Engineer: What is the target, and where does the antibody sit?

Analyst: It is an AlpA family transcriptional regulator from Bradyrhizobium, possibly just one domain. The site spans two helical stretches, a loop and part of a strand. Every structure and binding verdict here is computed, not measured.

Engineer: The target sequence is MSEVLYLKSAQVRARYGGASDMWIVRRMRDDGFPEPVYFGAQRFWRERDLVTWEKQQIKSPKERPARDMRRVRAAKKVVRA

The starting antibody Fv is VH: QVQLQESGPGLVAPSQSLSITCTVSGFELSLYFVNWVRQPPGKGLEWLGMIRGSGSITYNSALKSRLSISKDNSKSQVFLKMNSLHTDDTARYYCARGNPRNMKYWGQGTTVTVSS VL: DIVLTQSPASLSASVGETVTITCRASGNINNNLAWYQQKQGKSPQLLVYYANELEDGVPSRFSGSGSGTQYSLKINSLQPDDFGSYYCQHTLSPFTFGGGTKLEIK

The predicted pose of the binder on its target:
């Protein structure tokens, strides 16, 4: 049985090396960053969706080699708190 | 709830242009990708292109010279235009939203027949 | 651009059988592959993403597998509702679909 781990925005930003909310917005706009799930008014991300997205960014030959890819590579330290 | 609905001309003559509108609800076009896909009668799915939340576009390379995708975020509409129509362009045309890159949400599609 | 070759192009099977549909990529796609089901007269529906992740609400009798250039969709214990067409798709831009597999229930 797999557990579904949900991360708040602050945890997602920390996962990506202290990224900003705007960094998340840009990833959604251009790079297919996962859509949040809402519980009440708060938004959460499924960790498995973040992991899948990370694998797609690191292995994609068509992705821009920007500083954003450095943050994705740093996020490979997945935490299951 | 996420919804997409295509609206197109139905019947179009060869050599003319096709214009289809995808009207969306339940999400911000400024944040999500929208794809165009077509399916000729009795045949498979063909990806035509996509427009990203930022407005940047990628086209199917084989059709790029005839295709134009655009959107109006404030009206929640995405537009497909195809020039120089042939009878082979007869198909059901879909718009679909990606998340992350999978096409999870699809419109019902609109049939376009290219015939004189 | 990546070319996806699906096989078989069509397949007949009985309720209760297990079937496997394959998708071969022209180059390594690193599990960036989705599977869709399309029933007659309906829009496609996502079944599997990232080669082996089941979309929410999809019955567990569906499963995806594979790596590199070779991928499969397996359907255990076919139900009458499973007949239709199945498509694989490379999920990195530019996107491409396989040619499809039509599954007919005897």
């Amino acid at each position: 049985m797999s557990e579904v781990l949900y991360l708040k925005s602050a945890q997602v930003r920390a996962r990506y090396g202290g990224a900003s909310d705007m960094w998340i917005v840009r990833r959604m706009r251009d790079d297919g960053f996962p859509e949040p799930v809402y519980f009440g008014a708060q938004r959460f991300w499924r960790e498995r969706d973040l992991v899948t997205w990370e694998k797609q960014q690191i292995k994609s030959p068509k992705e821009r080699p920007a500083r954003d890819m450095r943050r994705v590579r740093a996020a490979k330290k997945v935490v299951r708190a | 709830q996420v919804q997409l609905q295509e609206s197109g001309p139905g019947l179009v003559a060869p050599s003319q242009s096709l214009s289809i509108t995808c009207t969306v609800s339940g999400f911000e076009l400024s944040l999500y990708f929208v794809n165009w896909v077509r399916q000729p009668p009795g045949k498979g799915l063909e990806w035509l292109g996509m427009i990203r939340g930022s407005g940047s576009i990628t086209y199917n390379s084989a059709l790029k010279s005839r295709l134009s995708i655009s959107k109006d975020n404030s009206k929640s509409q995405v537009f497909l235009k195809m020039n120089s129509l042939h009878t082979d362009d007869t198909a059901r045309y879909y718009c679909a939203r990606g998340n992350p890159r999978n096409m999870k949400y699809w419109g019902q599609g609109t049939t376009v027949t290219v015939s004189s | 651009d990546i070319v996806l070759t699906q096989s078989p192009a069509s397949l007949s099977a009985s309720v209760g059988e297990t079937v496997t549909i394959t998708c071969r990529a022209s180059g390594n796609i690193n599990n960036n592959l989705a599977w869709y089901q399309q029933k007659q007269g309906k829009s496609p529906q996502l079944l599997v993403y990232y080669a082996n992740e089941l979309e929410d609400g999809v019955p567990s009798r569906f499963s995806g597998s594979g790596s590199g250039t070779q991928y499969s969709l397996k359907i255990n214990s076919l139900q009458p509702d499973d007949f239709g067409s199945y498509y694989c798709q490379h999920t990195l831009s530019p996107f491409t679909f396989g040619g499809g597999t039509k599954l007919e229930i005897k």

Numbering is sequential along each chain. H: and L: mark heavy and light chain residues; unprefixed residues are the target's. Each step is compared with the working design, which changes only when the calculation favors the variant.

In CDR-H1, H:Ser30 grazes Arg29. What does H:S30D do?

Analyst: The modelled interaction is essentially unchanged. The aspartate forms a salt bridge and a backbone hydrogen bond with Arg29, but the cost of shedding water may cancel the gain.

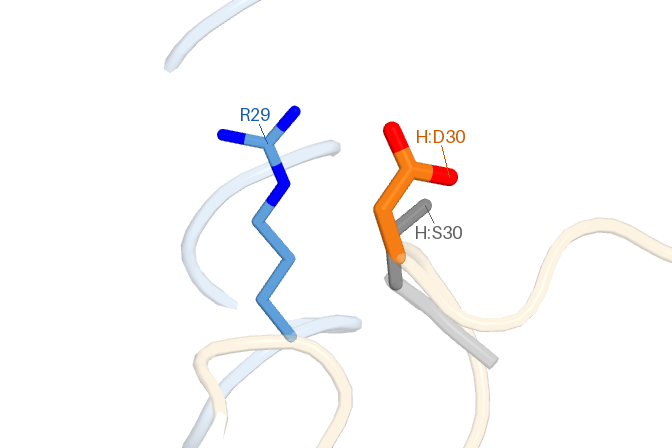
H:S30D beside Arg29, with the old side chain gray, the new one orange and target residues blue. In every panel, a dashed line is a polar contact in that particular model; the text counts only contacts that most of the models share.

Engineer: What about L:E53L with L:L92Y? In CDR-L2, L:Glu53 has no steady contact; in CDR-L3, L:Leu92 brushes Ser60.

Analyst: The calculation favors the pair, so both stay. L:Leu53 lightly touches Thr52, L:Tyr92 brushes Ser60, and L:Tyr49 gains a hydrogen bond to Arg48. The benefit may be indirect, and neither substitution can claim it alone.

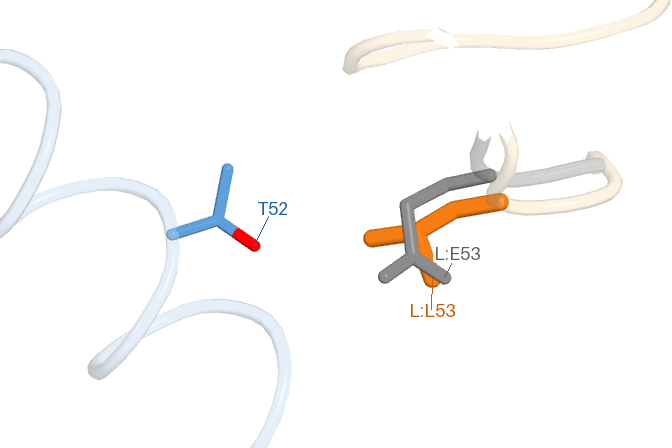
L:E53L near Thr52.

Engineer: Next are H:R52K and L:L54E. H:Arg52 in CDR-H2 rests against Asp30, and L:Leu54 in CDR-L2 just reaches Arg48.

Analyst: The modelled interaction gets stronger, and both join the working design. H:Lys52 still rests on Asp30, hydrogen-bonds to its backbone and forms a salt bridge with Glu63. The backbone of L:Glu54 bonds to Arg48, and H:Ser54 settles against Arg29. The added polar contacts plausibly explain the joint gain.

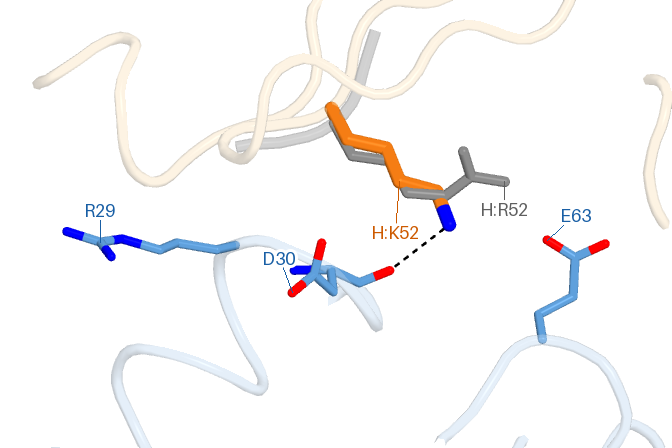
H:R52K with Arg29, Asp30 and Glu63.

Engineer: H:Gly53 in CDR-H2 makes a backbone-to-backbone hydrogen bond with Arg29. How does H:G53D fare?

Analyst: It is heavily disfavored by the calculation, which finds no reliable binding arrangement. Such a close backbone approach probably leaves little room for a side chain, or needs a conformation that glycine adopts most easily.

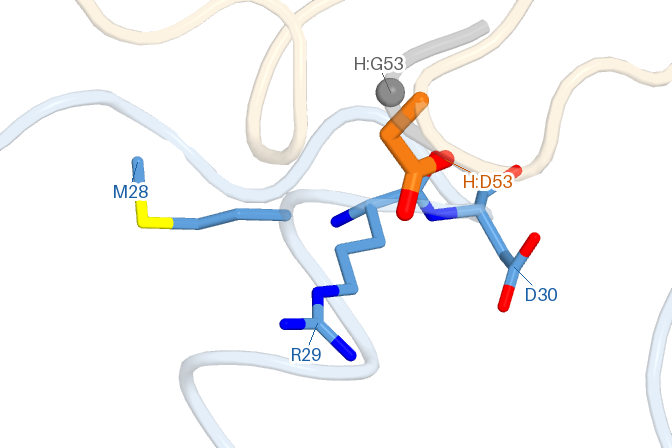
H:G53D laid onto the earlier design's pose, with Met28, Arg29 and Asp30.

Engineer: H:Tyr32 in CDR-H1 lies against Met28 and Glu35. What happens with H:Y32R?

Analyst: The modelled interaction gets weaker. Arginine forms a salt bridge with Glu35 but leaves Met28, while H:Ser54 loses its backbone bond to Arg29 and L:Tyr50 loses Gln56. A charge pair apparently cannot replace a ring spanning two residues.

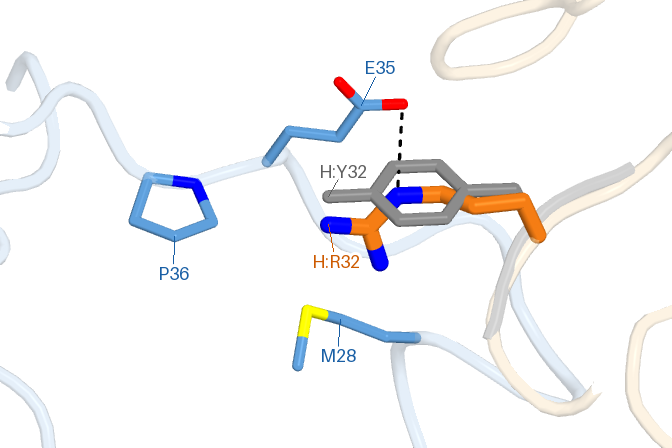
H:Y32R with Met28, Glu35 and Pro36.

Engineer: And L:Y50H with L:L53Q? In CDR-L2, L:Tyr50 covers Thr52, Lys55 and Gln56, while L:Leu53 skims Thr52.

Analyst: The calculation disfavors them. Histidine retains only Thr52, glutamine just reaches Arg48, and the L:Tyr49 bond to Arg48 disappears, as does H:Ser54's packing on Arg29. The smaller ring likely covers this helix less well, though either substitution could contribute.

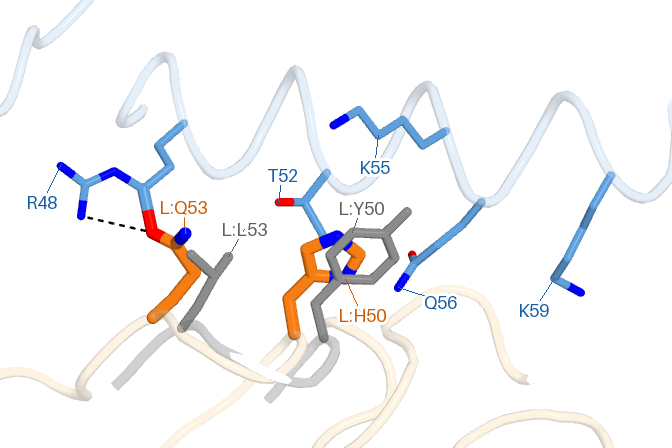
L:Y50H and L:L53Q with Arg48, Thr52, Lys55, Gln56 and Lys59.

Engineer: In CDR-H3, H:Pro100 sits against Gly32. What comes of H:P100L?

Analyst: The modelled interaction gets stronger, and the leucine is kept. It nestles among Pro34, Asp49, Thr52 and Trp53, with its backbone hydrogen-bonded to Gln56. H:Asn99 and H:Tyr105 also gain hydrogen bonds to Glu35. Leucine seems to fill a partly hydrophobic pocket that proline cannot reach.

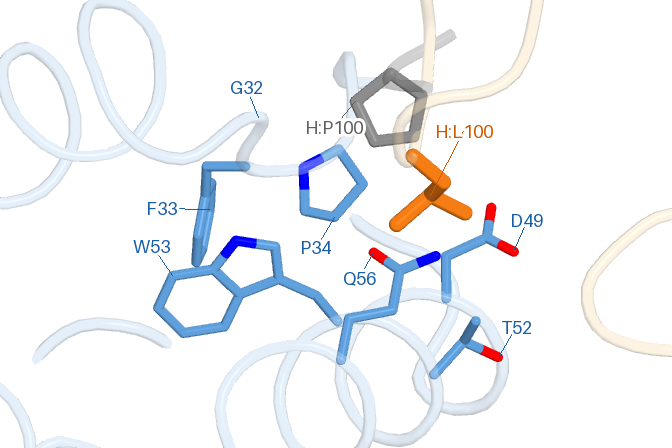
H:P100L with the target's Gly32, Phe33, Pro34, Asp49, Thr52, Trp53 and Gln56.

Engineer: Consider H:N99D with L:F95H. H:Asn99 in CDR-H3 touches Glu35 and bonds to its backbone; L:Phe95 in CDR-L3 has no lasting contact.

Analyst: The calculation shows no real preference. Aspartate keeps the backbone bond and touches Pro34, but puts negative charge beside Glu35, which loses its links to H:Lys104 and H:Tyr105. Gains elsewhere, including an H:Arg101 salt bridge with Glu63, may compensate. L:His95 makes no steady contact either.

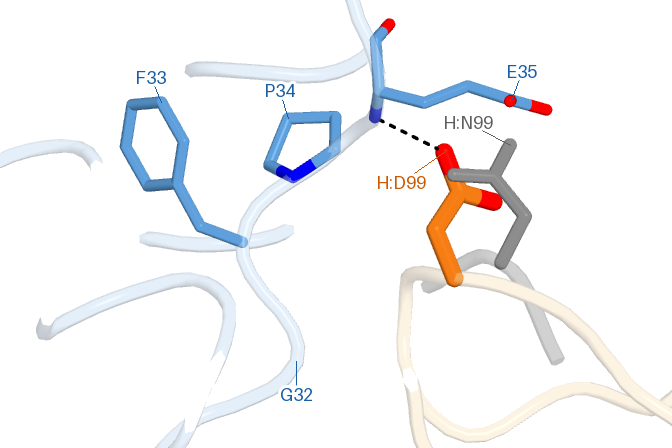
H:N99D with the target's Gly32, Phe33, Pro34 and Glu35.

Engineer: What about H:Y32N with L:Y92M? H:Tyr32 spans Met28 and Glu35, while L:Tyr92 now has no steady partner.

Analyst: Together they make the modelled interaction weaker. Asparagine holds neither target residue, and methionine only brushes Glu63, although H:Arg101 gains a bond to Gln56's backbone. As with arginine at this position, losing the ring is the likely cost.

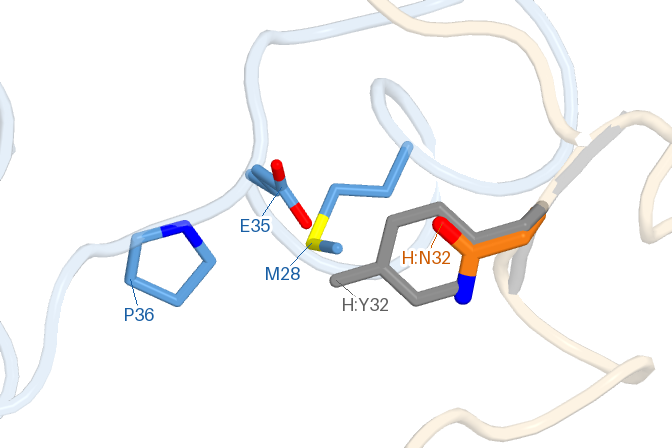
H:Y32N with Met28, Glu35 and Pro36.

Engineer: Now H:S54T with L:Y92P. H:Ser54 in CDR-H2 rests on Arg29, bonds to it backbone to backbone, and hydrogen-bonds to Asp30. L:Tyr92 has no regular contact.

Analyst: The modelled interaction gets much weaker. Threonine keeps the other contacts but loses the backbone bond, and proline grazes Gln56. Despite some new contacts, H:Leu31 leaves Met28, H:Phe33 leaves Asp31, and H:Asn99 loses its bond to Glu35's backbone. Threonine's branching or proline's rigidity may shift the whole fit.

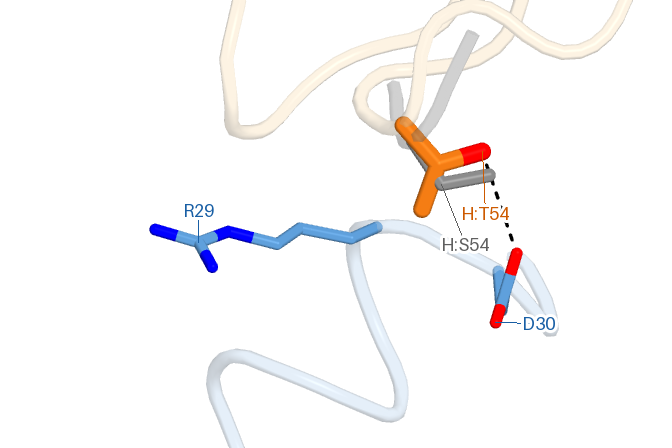
H:S54T with Arg29 and Asp30.

Engineer: How do H:G53P and H:Y105R fare? H:Gly53 bonds to Arg29's backbone, and H:Tyr105 in CDR-H3 hydrogen-bonds to Glu35.

Analyst: The calculation strongly disfavors them and yields no trustworthy complex. Proline constrains the backbone and lacks an amide hydrogen. Alongside the aspartate result, this suggests a need for glycine, though H:Y105R may also hurt.

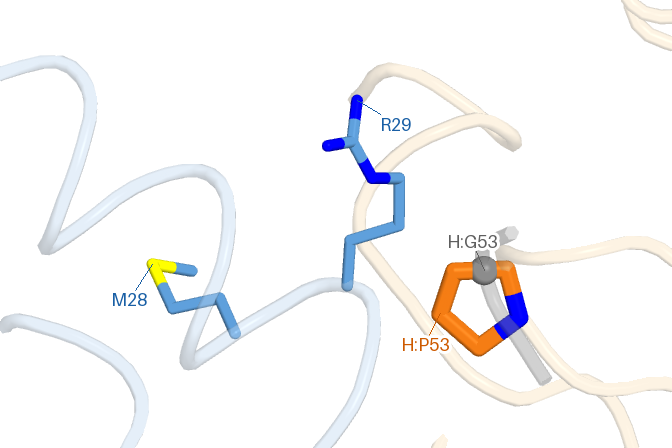
H:G53P with Met28 and Arg29.

Engineer: Back at H:Ser30, with its slight touch on Arg29, what does H:S30T do?

Analyst: It is disfavored by the calculation. Threonine touches Arg29 just as lightly, while neighboring H:Leu31 trades Met28 for Val25 and L:Tyr92 gains a bond to Ser60. Losing Met28 may matter, but the contacts give no clear explanation.

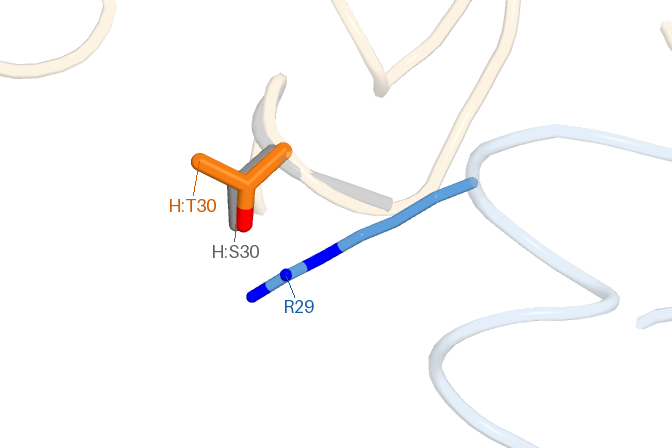
H:S30T beside Arg29.

Engineer: H:Ser56 in CDR-H2 makes no consistent contact. What about H:S56K?

Analyst: The modelled interaction stays about level. Lysine forms a salt bridge with Asp30, but a flexible charge at the rim, competing with water, probably adds little.

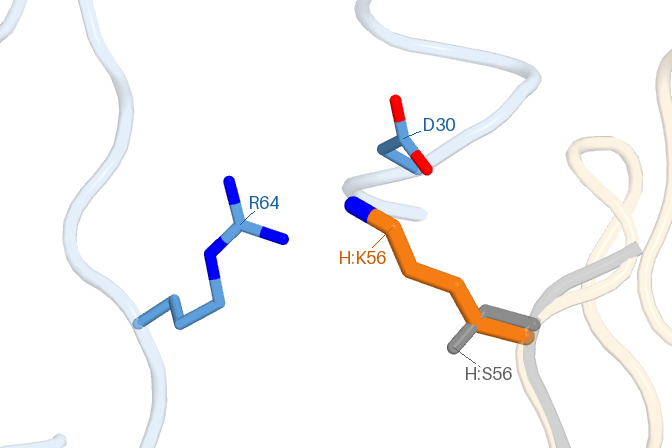
H:S56K with Asp30 and Arg64.

Engineer: Take H:S30M with H:L100P. H:Ser30 grazes Arg29; H:Leu100 contacts Pro34, Asp49, Thr52, Trp53 and Gln56.

Analyst: Here the modelled interaction gets weaker. Methionine only grazes Arg29, and proline falls back on Gly32. L:Asn32 gains a bond to Gln56, but H:Leu31, H:Phe33 and H:Lys104 lose Met28, Asp31 and Glu35, respectively. Emptying the pocket is the likely cause, given leucine's earlier benefit alone.

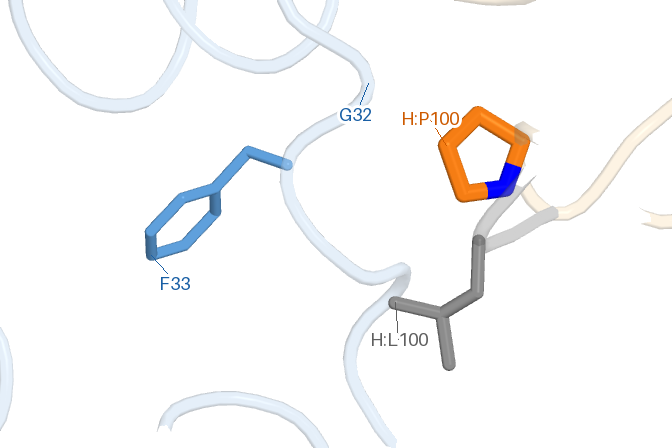
H:L100P with the target's Gly32 and Phe33, the old binder laid onto the new pose.

Engineer: What of L:Y49S with L:Y50Q? Framework residue L:Tyr49 hydrogen-bonds to Arg48 and Asp49, and L:Tyr50 lies on Thr52 and Lys55.

Analyst: They are sharply disfavored by the calculation, and no dependable placement emerges. Removing both rings probably strips away much of the light chain's hold on this helix.

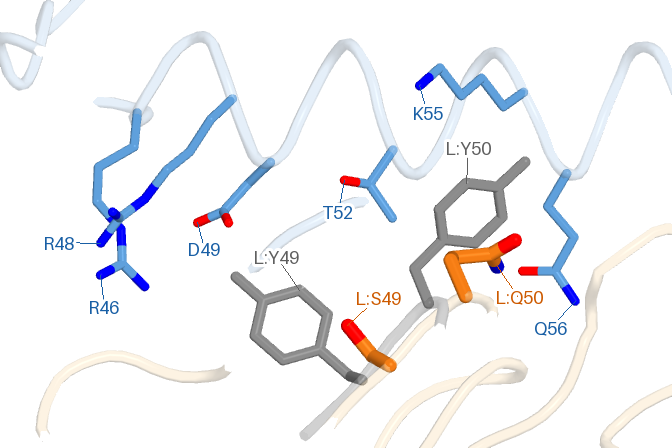
L:Y49S and L:Y50Q with Arg46, Arg48, Asp49, Thr52, Lys55 and Gln56.

Engineer: And L:Y49E with L:Y50Q, replacing the same tyrosines and their contacts with Arg48, Asp49, Thr52 and Lys55?

Analyst: The modelled interaction gets far weaker. Glutamate sits near the like-charged Asp49, glutamine keeps only Thr52, and heavy chain contacts rearrange, with H:Asn99 leaving Glu35. Losing the rings is again the likely problem, perhaps compounded by repulsion.

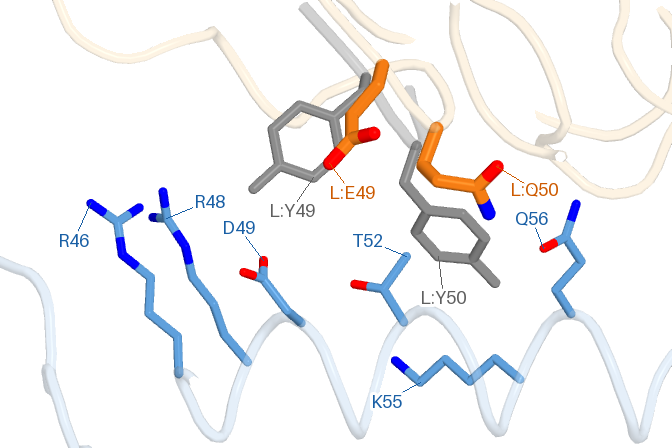
L:Y49E and L:Y50Q with Arg46, Arg48, Asp49, Thr52, Lys55 and Gln56.

Engineer: What happens with H:S30T, H:R101L and H:M103P together? H:Ser30 brushes Arg29. In CDR-H3, H:Arg101 sits near the like-charged Lys59, and H:Met103 has no steady contact.

Analyst: The calculation favors the trio, and all are kept. Threonine still brushes Arg29, leucine skims Gly32 and Gln56, and proline has no steady partner. H:Asn99 gains another bond to Glu35, while H:Ser54 loses its bond to Asp30. Since H:S30T alone is disfavored, relieved repulsion or a stiffer CDR-H3 may be responsible, but neither is isolated.

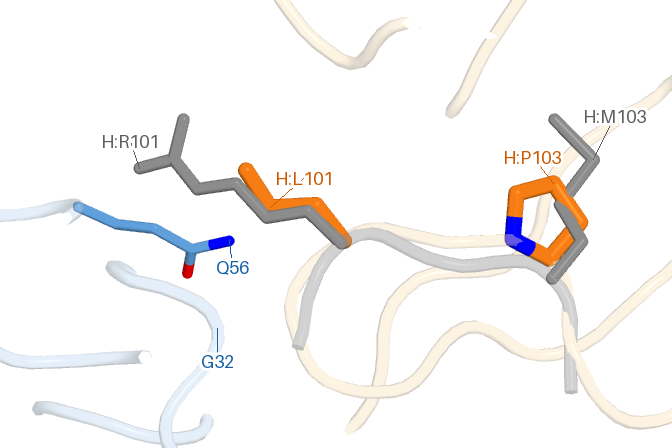
H:R101L and H:M103P with Gly32 and Gln56, the old binder laid onto the new pose.

Engineer: Which design comes out best overall?

Analyst: That one, carrying H:S30T, H:R52K, H:P100L, H:R101L, H:M103P, L:E53L, L:L54E and L:L92Y. Its modelled interaction is far stronger than the start's, and the interface is confidently predicted. Its sequence is VH: QVQLQESGPGLVAPSQSLSITCTVSGFELTLYFVNWVRQPPGKGLEWLGMIKGSGSITYNSALKSRLSISKDNSKSQVFLKMNSLHTDDTARYYCARGNLLNPKYWGQGTTVTVSS VL: DIVLTQSPASLSASVGETVTITCRASGNINNNLAWYQQKQGKSPQLLVYYANLEEDGVPSRFSGSGSGTQYSLKINSLQPDDFGSYYCQHTYSPFTFGGGTKLEIK

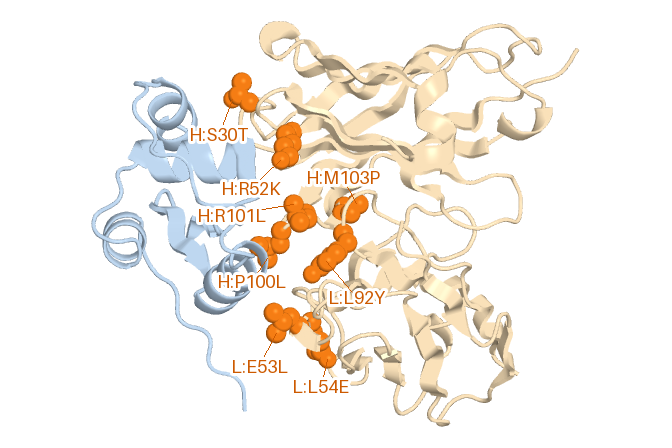
The whole final complex, with the target pale blue, the binder pale orange and side chains that differ from the start as orange spheres.

Engineer: So what does this target want from a binder?

Analyst: The predictions favor leucine at H:100 in the pocket around Pro34 and Trp53, tyrosine at H:32 across Met28 and Glu35, and tyrosines at L:49 and L:50 along the helix from Arg48 to Lys55. Small residues, H:Gly53 and H:Ser54, suit the close approach to Arg29's backbone.

The best model also surrounds Glu35 with positive charges and hydrogen-bond donors from H:Arg97, H:Asn99, H:Lys104 and H:Tyr105. H:Leu31 covers Val25 and Met28, H:Phe33 lies over Asp30 to Gly32, H:Lys52 bonds to Asp30's backbone, and L:Asp56 pairs with Arg46.

The calculations argue against replacing H:Gly53, swapping the key tyrosines for smaller or charged residues, or returning proline to H:100. Extra salt bridges at the rim bring little predicted gain.